User: I have two sequences here, and I'd like to understand what makes one a better partner for the other.
Target, a tetratricopeptide repeat protein from Nitrospira: MSVGSTGESVRPSPLPKEDWLVRLARLQALLTACPSDLLSRCELAALLETMDMYEEALIHWKVVIDLDANHLNAREGVVRCHQKTGLYPRSAG
Starting antibody Fv, heavy chain (HC) then light chain (LC): VH: EVQLVESGGGLVQPGGSLRLSCAASGYTSDLYSMNWVRQAPGKGLEWMGWINSGNLKTIYADSVKGRFTFSLDTSKSTAYLQMNSLRAEDTAVYYCARRNLESKGYYWGQGTLVTVSS VL: DIQMTQSPSSLSASVGDRVTITCKASQYVVDDLAWYQQKPGKAPKALIYSASNLQSGVPYRFSGSGSGTDFTLTISSLQPEDFATYYCQQQFDNPYTFGQGTKVEIK

Folding the sequences together gives this model.
């Protein structure tokens, strides 16, 4: 009777990164056409956070605040992303 | 590279009006804010507000709200500051300062002097 | 309004000195702090944005640090052209207030 009970797959399929890159490209195209599109910029900032790109997300959340000073989600995003960048090495700018 | 040149300053009596211009040269198609900052003689810098190039929204500091109006003419790459009901305490050098909202690049003009005196 | 307090108000230093200027915000401003240099009779010039990022064309002897409420501008080896007044500005909440300035003079 075999007792090799640790044969679980330890490498789940990586996943949504190709989907993230497609969404990123689409959002960048929308923002090229309309740089002041708040909805698309918020979606881009949120997607960048999902990708652990907090310095880049922070830039876009700040643009949302500059376009709409009372934007609650963007103000929360700035604080959240700034806390994350204080814990990790900065990306090349 | 962006260069800014303010113009329109001069001597005006209290209660008068004056319109300042801030002409930009170089690449100007960015998403930016045009900030207005003044400096009374011998004093520090006072932020007066800004106008956003993306949506033309404005924010004014309380000291100038209701008396000053910002505008942009993007076809001329020029920002304007309309000053009404001027007071002696408005005497200052007036700067425009352009901030790219994505790269955070920040460029100042050389300033124009406004003197409010009888 | 967020008050920005610079320290010291003035200092005297020699060429080659390390100079440190501090800026304290009365409220949390994340990292939305800029530093400017102004020479007499001239417009301000941007040095640092977002607390620690050097603006293009600014010499590497300038650096910024801090976040939240406490920020520092450092000049690692003072040069003759660095004698000026330095201002901080928070850009987090309107009005985007400036500090009162720090004058750096030749000793």
């Amino acid at each position: 009777m075999s007792v090799g009970s640790t044969g679980e797959s330890v490498r789940p399929s990586p996943l949504p990164k190709e989907d993230w890159l497609v969404r990123l490209a689409r959002l960048q195209a929308l923002l090229t056409a309309c740089p002041s599109d708040l909805l698309s910029r918020c979606e881009l900032a949120a997607l960048l956070e999902t990708m652990d790109m907090y310095e880049e997300a922070l830039i876009h959340w700040k643009v949302v605040i500059d376009l709409d000073a009372n934007h609650l989600n963007a103000r929360e995003g700035v604080v959240r992303c700034h806390q994350k960048t204080g814990l990790y090495p900065r990306s090349a700018g | 590279e962006v260069q800014l040149v303010e113009s329109g300053g001069g001597l005006v009596q209290p209660g008068g009006s004056l319109r300042l211009s801030c002409a930009a040269s170089g690449y100007t198609s960015d998403l930016y804010s045009m900030n207005w900052v003044r400096q009374a003689p011998g004093k520090g810098l006072e932020w007066m507000g800004w106008i956003n190039s993306g949506n033309l929204k404005t924010i004014y500091a309380d000291s100038v709200k209701g008396r000053f109006t910002f505008s942009l003419d993007t076809s001329k790459s020029t920002a304007y500051l309309q000053m009404n009901s001027l007071r002696a305490e408005d005497t200052a050098v007036y700067y425009c300062a352009r901030r790219n909202l994505e790269s955070k690049g920040y460029y100042w003009g050389q300033g124009t002097l406004v003197t409010v005196s009888s | 309004d967020i008050q920005m307090t610079q320290s010291p108000s003035s200092l005297s230093a020699s060429v080659g000195d390390r100079v440190t200027i501090t800026c304290k915000a009365s409220q949390y401003v994340v990292d939305d702090l800029a530093w400017y240099q102004q020479k007499p009779g001239k417009a301000p010039k941007a040095l640092i944005y977002s607390a620690s990022n050097l603006q293009s064309g600014v010499p590497y002897r300038f650096s910024g640090s801090g976040s939240g409420t406490d920020f520092t501008l450092t000049i690692s080896s003072l040069q003759p052209e660095d004698f000026a007044t330095y201002y901080c500005q928070q850009q987090f909440d309107n009005p985007y207030t400036f500090g009162q300035g720090t004058k750096v003079e030749i000793k």
Where does the antibody sit?

Model: On a patch of helices and loops. The helices supply target Arg41, Ile59, His60, Lys62, Val63, Ile65, Asp66, Leu67, Arg75, Val78, Val79 and His82; the loops supply Pro35, Ser36, Asp68 and Ala69. Numbers run straight along each chain, not in an antibody scheme. Poses and binding rankings alike are computer predictions, with no experiment behind them.

In the starting pose, HC Arg99 and Lys104 form salt bridges with target Asp66, and HC Glu102 forms one with target Arg41. The side chains of HC Asn52 and Asn55 hydrogen-bond to the backbone of target Asp66 and Leu67. On the light chain, Asp31 and Asp32 pair with target Lys62, and Asp93 with target Arg75.

User: Start with K57H in HC CDR-H2 and Y28H in LC CDR-L1. What happens?

Model: Predicted binding is much weaker, so the parent sequence stays as it is. HC Lys57 only grazes target Leu67, and LC Tyr28 only grazes target His82. With both histidines in, the model no longer settles on a reliable pose, so no new contacts can be read. Such light contacts don't explain so large a drop.

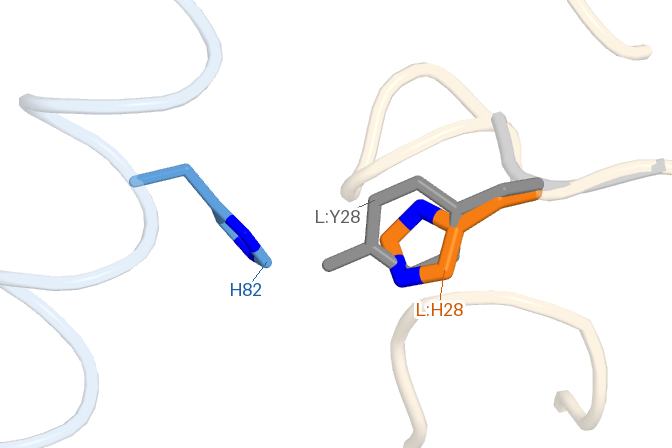
Y28H in LC, laid onto the earlier pose, near target His82; old side chain gray, new one orange, target residues blue. Dashes in these pictures mark polar contacts in a single prediction; the text counts only contacts that most of the models share.

User: What about R99P in HC CDR-H3 with D93L in LC CDR-L3?

Model: This pair ranks far lower, and the parent sequence is kept. HC Arg99 forms a salt bridge with target Asp66, and LC Asp93 forms one with target Arg75. Proline and leucine carry no charge, so neither can replace its salt bridge, which probably contributes to the loss. The prediction can't divide the blame between them.

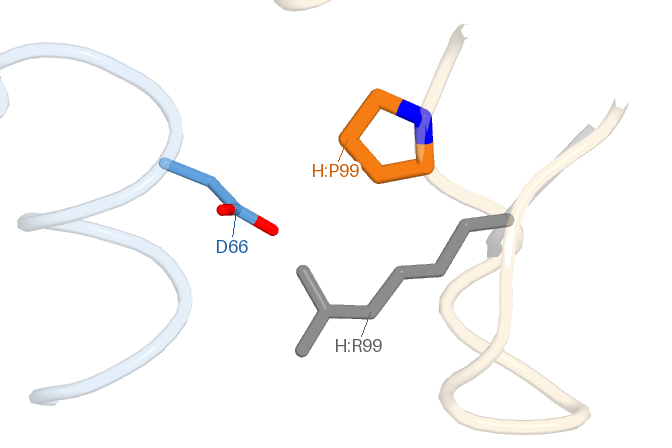
R99P in HC, beside target Asp66.

User: Next, L101F in HC CDR-H3 and N53F in LC CDR-L2?

Model: Predicted affinity is about unchanged, and neither change is carried forward. HC Phe101 still rests against target Asp66 and now reaches Val63 too. LC Asn53 has no steady partner, whereas Phe53 touches target Arg90, Ser91 and Ala92. Meanwhile HC Lys104 loses its salt bridge with target Asp66. Perhaps the added aromatic contact and the lost charge pair roughly cancel.

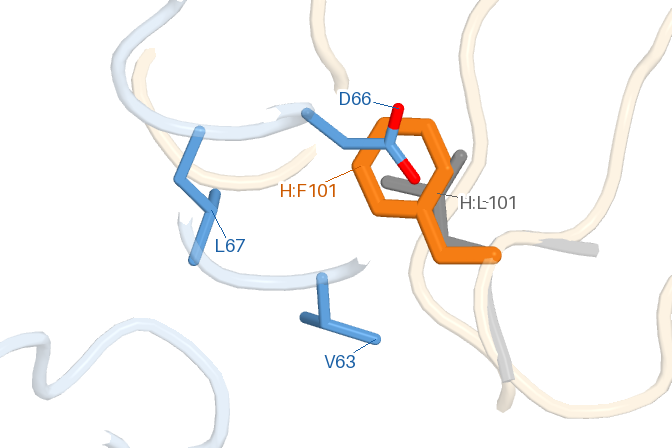
L101F in HC, with target Val63, Asp66 and Leu67.

User: And W50F in HC CDR-H2 together with L101S in HC CDR-H3?

Model: It ranks far lower, so the parent sequence stands. HC Trp50 and Leu101 both lie against target Asp66, and the model can't place the double variant dependably. Serine is smaller and more polar than leucine, and phenylalanine lacks tryptophan's polar ring nitrogen; either loss could matter, but the step doesn't separate them.

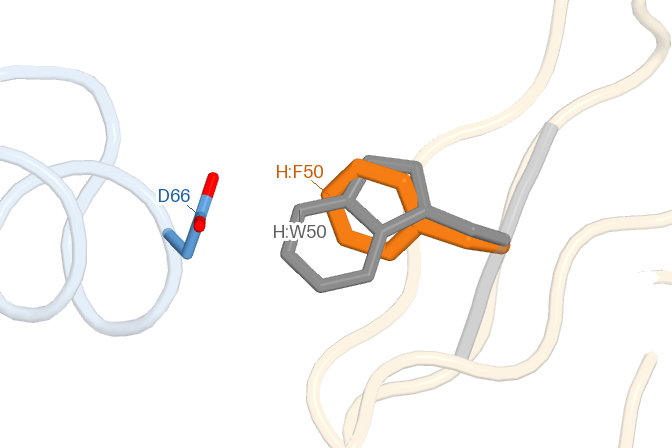
W50F in HC, laid onto the earlier pose, beside target Asp66.

User: How does L31Y in HC CDR-H1 do, paired with Y96E in LC CDR-L3?

Model: Predicted affinity decreases sharply, and both changes are dropped. HC Leu31 sits against target Pro35, while LC Tyr96 makes slight contact with target Asp66. Glutamate at LC 96 would bring a negative charge near that aspartate, a plausible source of repulsion. No reliable pose emerges to test the idea, and L31Y may share the fault.

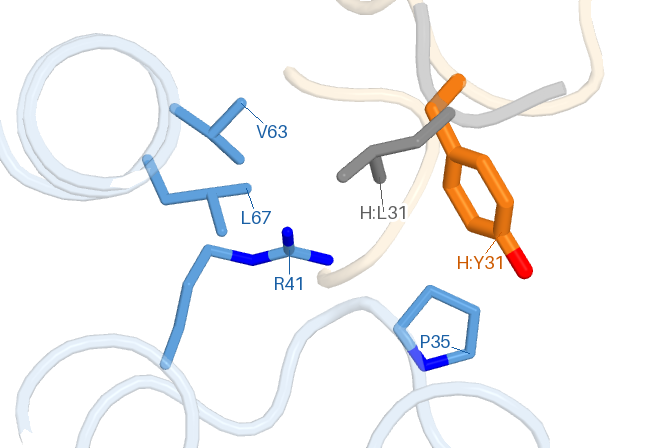
L31Y in HC, with target Pro35, Arg41, Val63 and Leu67.

User: Now D32A in LC CDR-L1 and S52N in LC CDR-L2?

Model: Predicted binding is much weaker; the parent sequence doesn't change. LC Asp32 both touches target Lys62 and forms a salt bridge with it, while LC Ser52 has no steady target contact. Alanine removes the negative charge facing that lysine, which likely hurts, though S52N comes along and the variant's pose is unreliable.

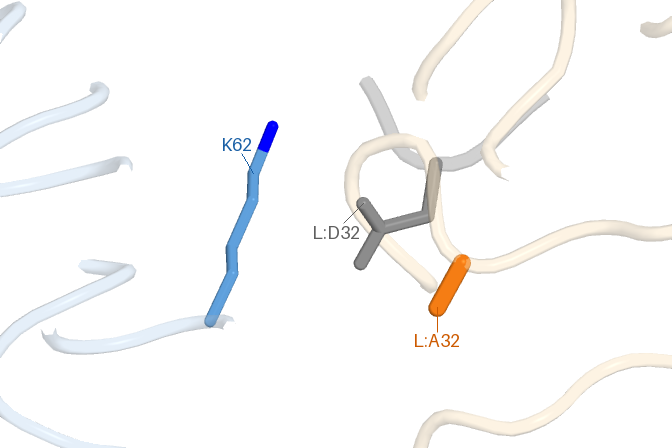
D32A in LC, beside target Lys62.

User: Would a polar residue do at that position? Say D32S, with S50N in LC CDR-L2.

Model: This ranks far lower as well, and nothing is carried forward. Serine is polar but uncharged, so it can't restore the salt bridge to target Lys62. LC Ser50 touches the same lysine only lightly. Once more the model finds no dependable pose, and the partner change keeps the case against D32S from being clean.

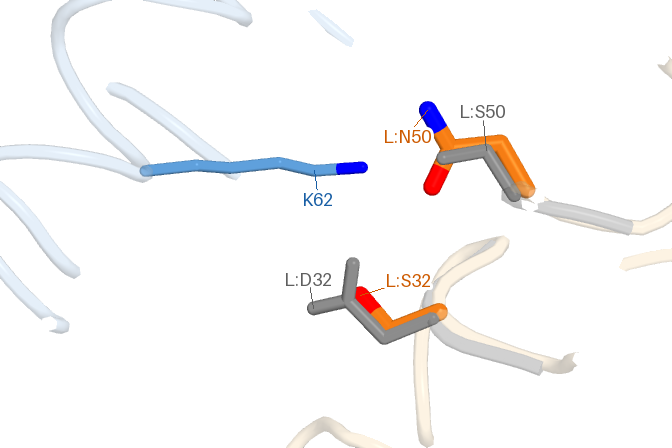
D32S and S50N in LC, laid onto the earlier pose, near target Lys62.

User: Then L56G in HC CDR-H2 with K104R in HC CDR-H3?

Model: Predicted binding is stronger, and both changes enter the parent sequence. HC Arg104 keeps the salt bridge with target Asp66 and also lies along target Lys62, a contact Lys104 lacks. Arginine's larger charged group may help it do both. HC position 56 has no steady contact before or after, and LC Phe92 loses its backbone hydrogen bond to target Arg75, so the gain isn't uniform.

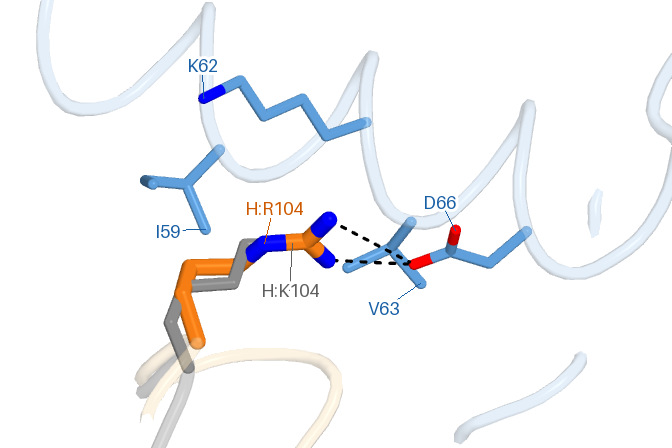
K104R in HC, with target Ile59, Lys62, Val63 and Asp66.

User: From there, N55M in HC CDR-H2 and E102W in HC CDR-H3?

Model: The variant ranks far lower, leaving the parent sequence intact. The side chain of HC Asn55 hydrogen-bonds to the backbone of target Leu67, and HC Glu102 forms a salt bridge with target Arg41. Methionine is a poor substitute for the first and uncharged tryptophan for the second. Either loss could account for the result, and the model offers no firm pose to choose between them.

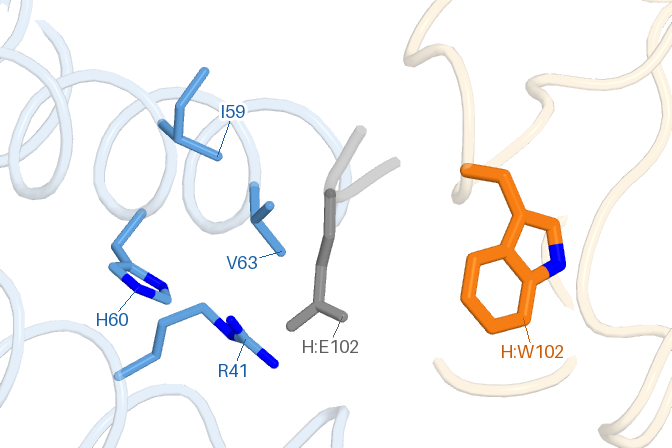
E102W in HC, laid onto the earlier pose, with target Arg41, Ile59, His60 and Val63.

User: L31S in HC CDR-H1 and F92S in LC CDR-L3?

Model: Predicted affinity falls steeply, and the parent sequence holds. HC Leu31 rests on target Pro35, and LC Phe92 on target Arg75. Serine is small and polar, so it offers much less surface in both places, a likely reason for the drop. Which site matters more is unknown, since the pose can't be trusted.

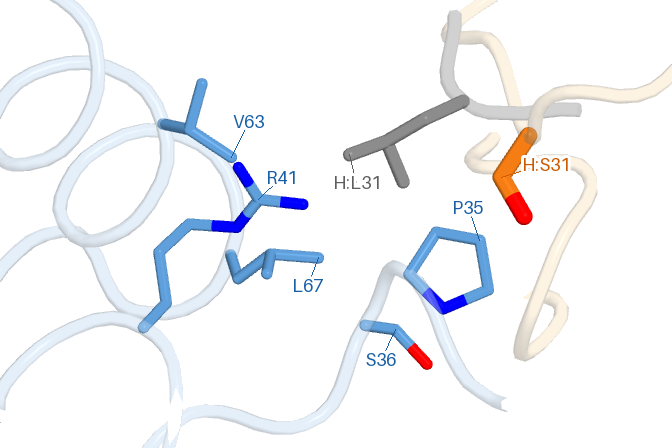
L31S in HC, laid onto the earlier pose, with target Pro35, Ser36, Arg41, Val63 and Leu67.

User: W50Y and K57L, both in HC CDR-H2?

Model: This ranks higher, and both changes join the parent sequence. HC Leu57 lies firmly against target Leu67, where Lys57 made only glancing contact; a greasy side chain plausibly suits a leucine better than a charged one does. HC Tyr50 touches target Asp66 more lightly than Trp50 did. LC Phe92 regains its backbone hydrogen bond to target Arg75. The credit belongs to the pair.

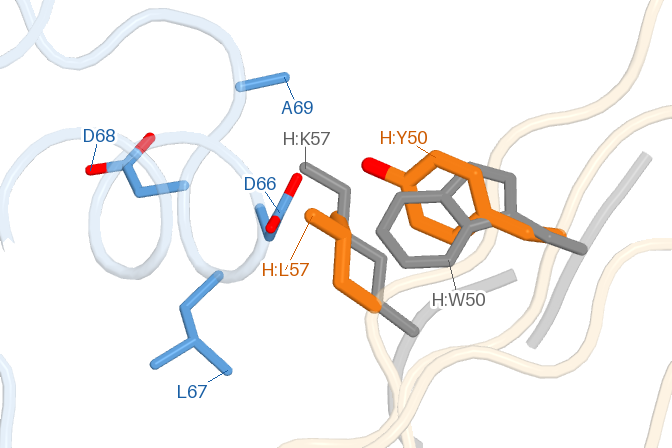
K57L and W50Y in HC, with target Asp66, Leu67, Asp68 and Ala69.

User: What if Y50W puts the tryptophan back, alongside N52E in the same loop?

Model: Predicted binding is much weaker, so Tyr50 and Asn52 remain. The side chain of HC Asn52 hydrogen-bonds to the backbone of target Asp66. Glutamate would bring a negative charge close to that acidic residue, which may be unfavorable. Trp50 is present in the starting design, but its return isn't tested alone here, and the pose is unreliable.

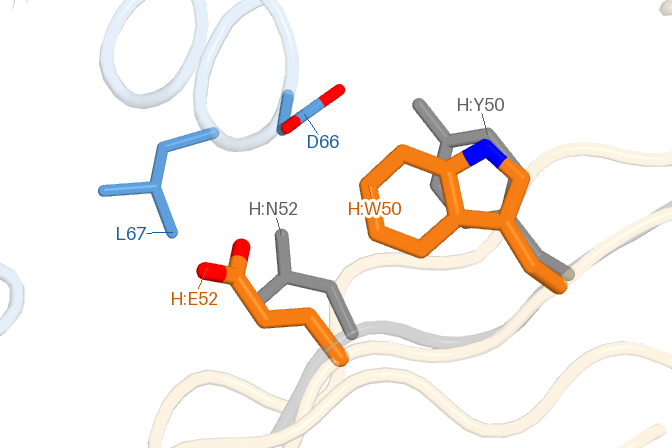
N52E and Y50W in HC, laid onto the earlier pose, with target Asp66 and Leu67.

User: On the light chain, Y28W in CDR-L1 and Y96E in CDR-L3?

Model: The pair ranks far lower, and the parent sequence is unchanged. LC Tyr28 brushes target Val79 and His82; LC Tyr96 brushes target Asp66. Y96E now appears in two steep drops with different partners, which fits the idea of repulsion from target Asp66 without proving it. Nor does the step clear Y28W, as no trustworthy pose comes out.

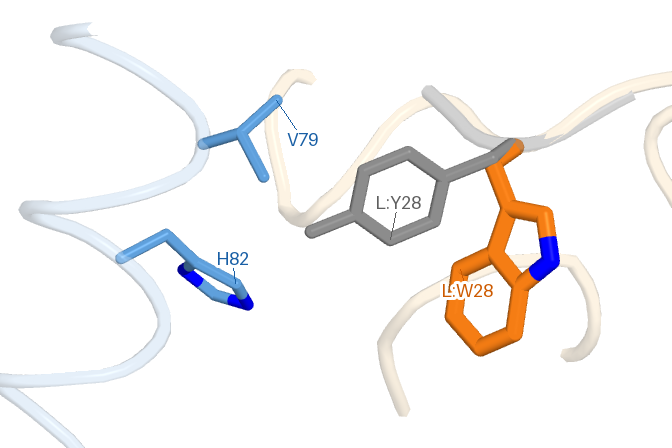
Y28W in LC, laid onto the earlier pose, with target Val79 and His82.

User: Y50V in HC CDR-H2 and L101R in HC CDR-H3?

Model: Predicted affinity drops heavily; neither change is kept. HC Leu101 lies against target Val63 and Asp66, and HC Tyr50 lightly touches Asp66. Arginine might seem welcome near an aspartate, but its charge is a poor match for target Val63. Valine also removes the tyrosine's ring and hydroxyl. The model gives no solid pose that would tell these effects apart.

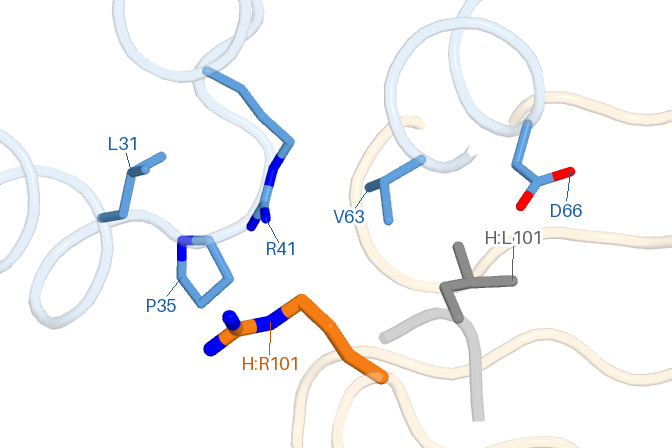
L101R in HC, laid onto the earlier pose, with target Leu31, Pro35, Arg41, Val63 and Asp66.

User: S50P in LC CDR-L2 with F92W in LC CDR-L3?

Model: Predicted binding is stronger, and both changes are carried forward. LC Trp92 keeps the backbone hydrogen bond to target Arg75 and spreads over target Ile65, Arg75, Val78 and Val79. Its larger aromatic surface probably suits this mostly greasy patch. LC Pro50 gives up a slight contact with target Lys62. HC Asn52 and Asn55 now also touch target Leu67, and HC Leu57 touches Asp68, while HC Arg104 loses its contacts with Lys62 and Asp66.

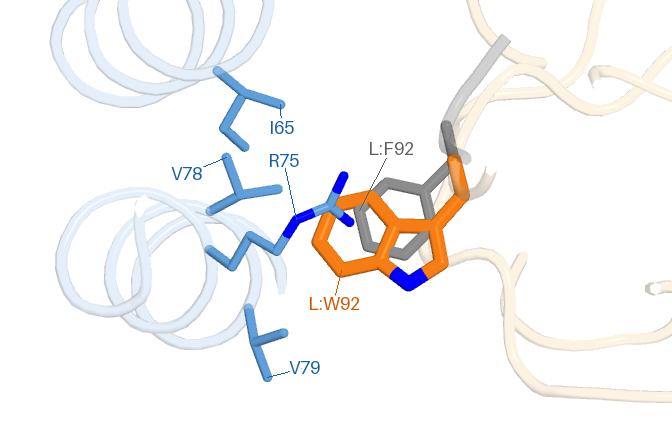
F92W in LC, with target Ile65, Arg75, Val78 and Val79.

User: N52Y in HC CDR-H2 and D32S in LC CDR-L1?

Model: This ranks far lower, and the parent sequence stays put. HC Asn52 hydrogen-bonds through its side chain to the backbone of target Asp66 and touches Leu67; tyrosine is much bulkier and may not fit the same space. LC Asp32 lies against target Lys62, and serine again removes its charge. The two effects are inseparable, with no reliable pose to inspect.

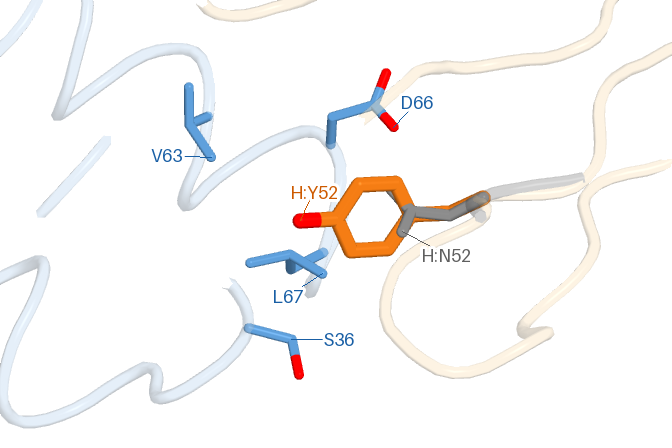
N52Y in HC, laid onto the earlier pose, with target Ser36, Val63, Asp66 and Leu67.

User: And S33Y in HC CDR-H1 with Y28Q in LC CDR-L1?

Model: Predicted binding is much weaker, so neither change is adopted, even though HC Tyr33 gains contact with target Asp66, including a hydrogen bond. Around it, HC Tyr50 loses its hydrogen bond to the Asp66 backbone, and HC Asn55 and Leu57 lose their contact with target Leu67. The bulk of Tyr33 may disturb these neighbors. LC Gln28 also loses the contact Tyr28 makes with target Val79.

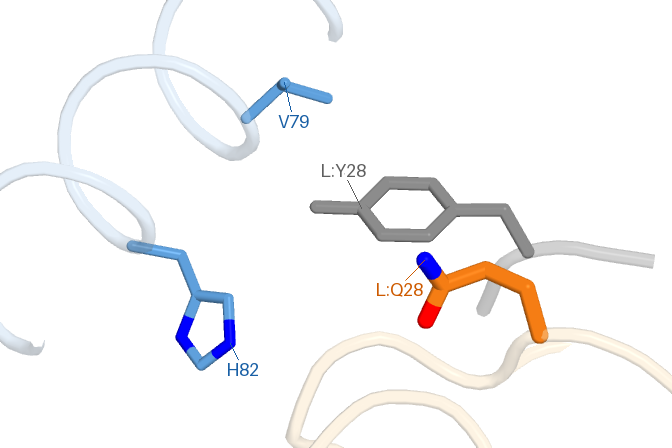
Y28Q in LC, with target Val79 and His82.

User: So which sequence comes out best overall?

Model: The parent sequence that includes S50P and F92W. Against the start it carries W50Y, L56G, K57L and K104R in HC, and S50P and F92W in LC, and its predicted binding is far stronger.
Best design, HC then LC: VH: EVQLVESGGGLVQPGGSLRLSCAASGYTSDLYSMNWVRQAPGKGLEWMGYINSGNGLTIYADSVKGRFTFSLDTSKSTAYLQMNSLRAEDTAVYYCARRNLESRGYYWGQGTLVTVSS VL: DIQMTQSPSSLSASVGDRVTITCKASQYVVDDLAWYQQKPGKAPKALIYPASNLQSGVPYRFSGSGSGTDFTLTISSLQPEDFATYYCQQQWDNPYTFGQGTKVEIK

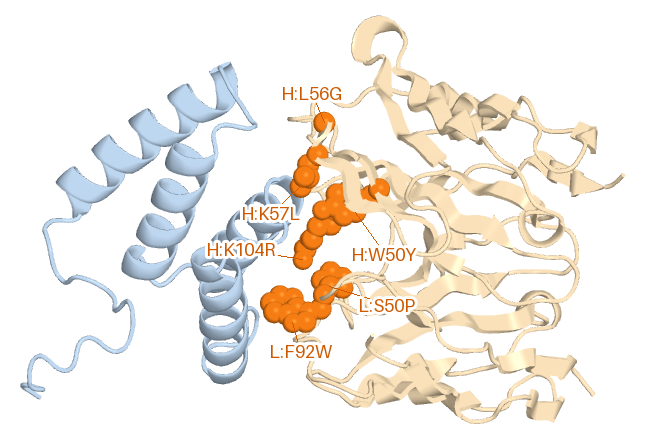
The whole final complex, target pale blue and binder pale orange, with the side chains that differ from the start as orange spheres.

User: What does this target want from a binder, then?

Model: The predictions favor a heavy chain centered on target Asp66 and Leu67. HC Arg99 supplies positive charge to Asp66, and HC Asn52 and Asn55 supply side chains that hydrogen-bond to the backbone of Asp66 and Leu67. Glutamate or tyrosine at 52, and methionine at 55, appear only in steps that fall sharply. HC Glu102 answers target Arg41.

Greasy contacts fill in around these. HC Leu31 suits target Pro35, and HC Leu57 suits Leu67. At HC 101, leucine works and phenylalanine is about neutral, while serine and arginine come with steep losses. HC 50 seems to want an aromatic residue with a polar group: tyrosine is in the best design, whereas phenylalanine and valine fail in company. HC Ser33 is best left small.

On the light chain, a broad aromatic at 92 covers target Ile65, Arg75, Val78 and Val79, and Asp32 faces Lys62. Tyr28 is worth keeping, as histidine, tryptophan and glutamine all accompany large drops, though the contacts don't fully say why.

What to avoid is acid near target Asp66, loss of the charges facing Arg41 and Lys62, and small polar residues where greasy ones make contact. Because changes come in pairs, most of these lessons are leanings, and single changes would be the way to sharpen them.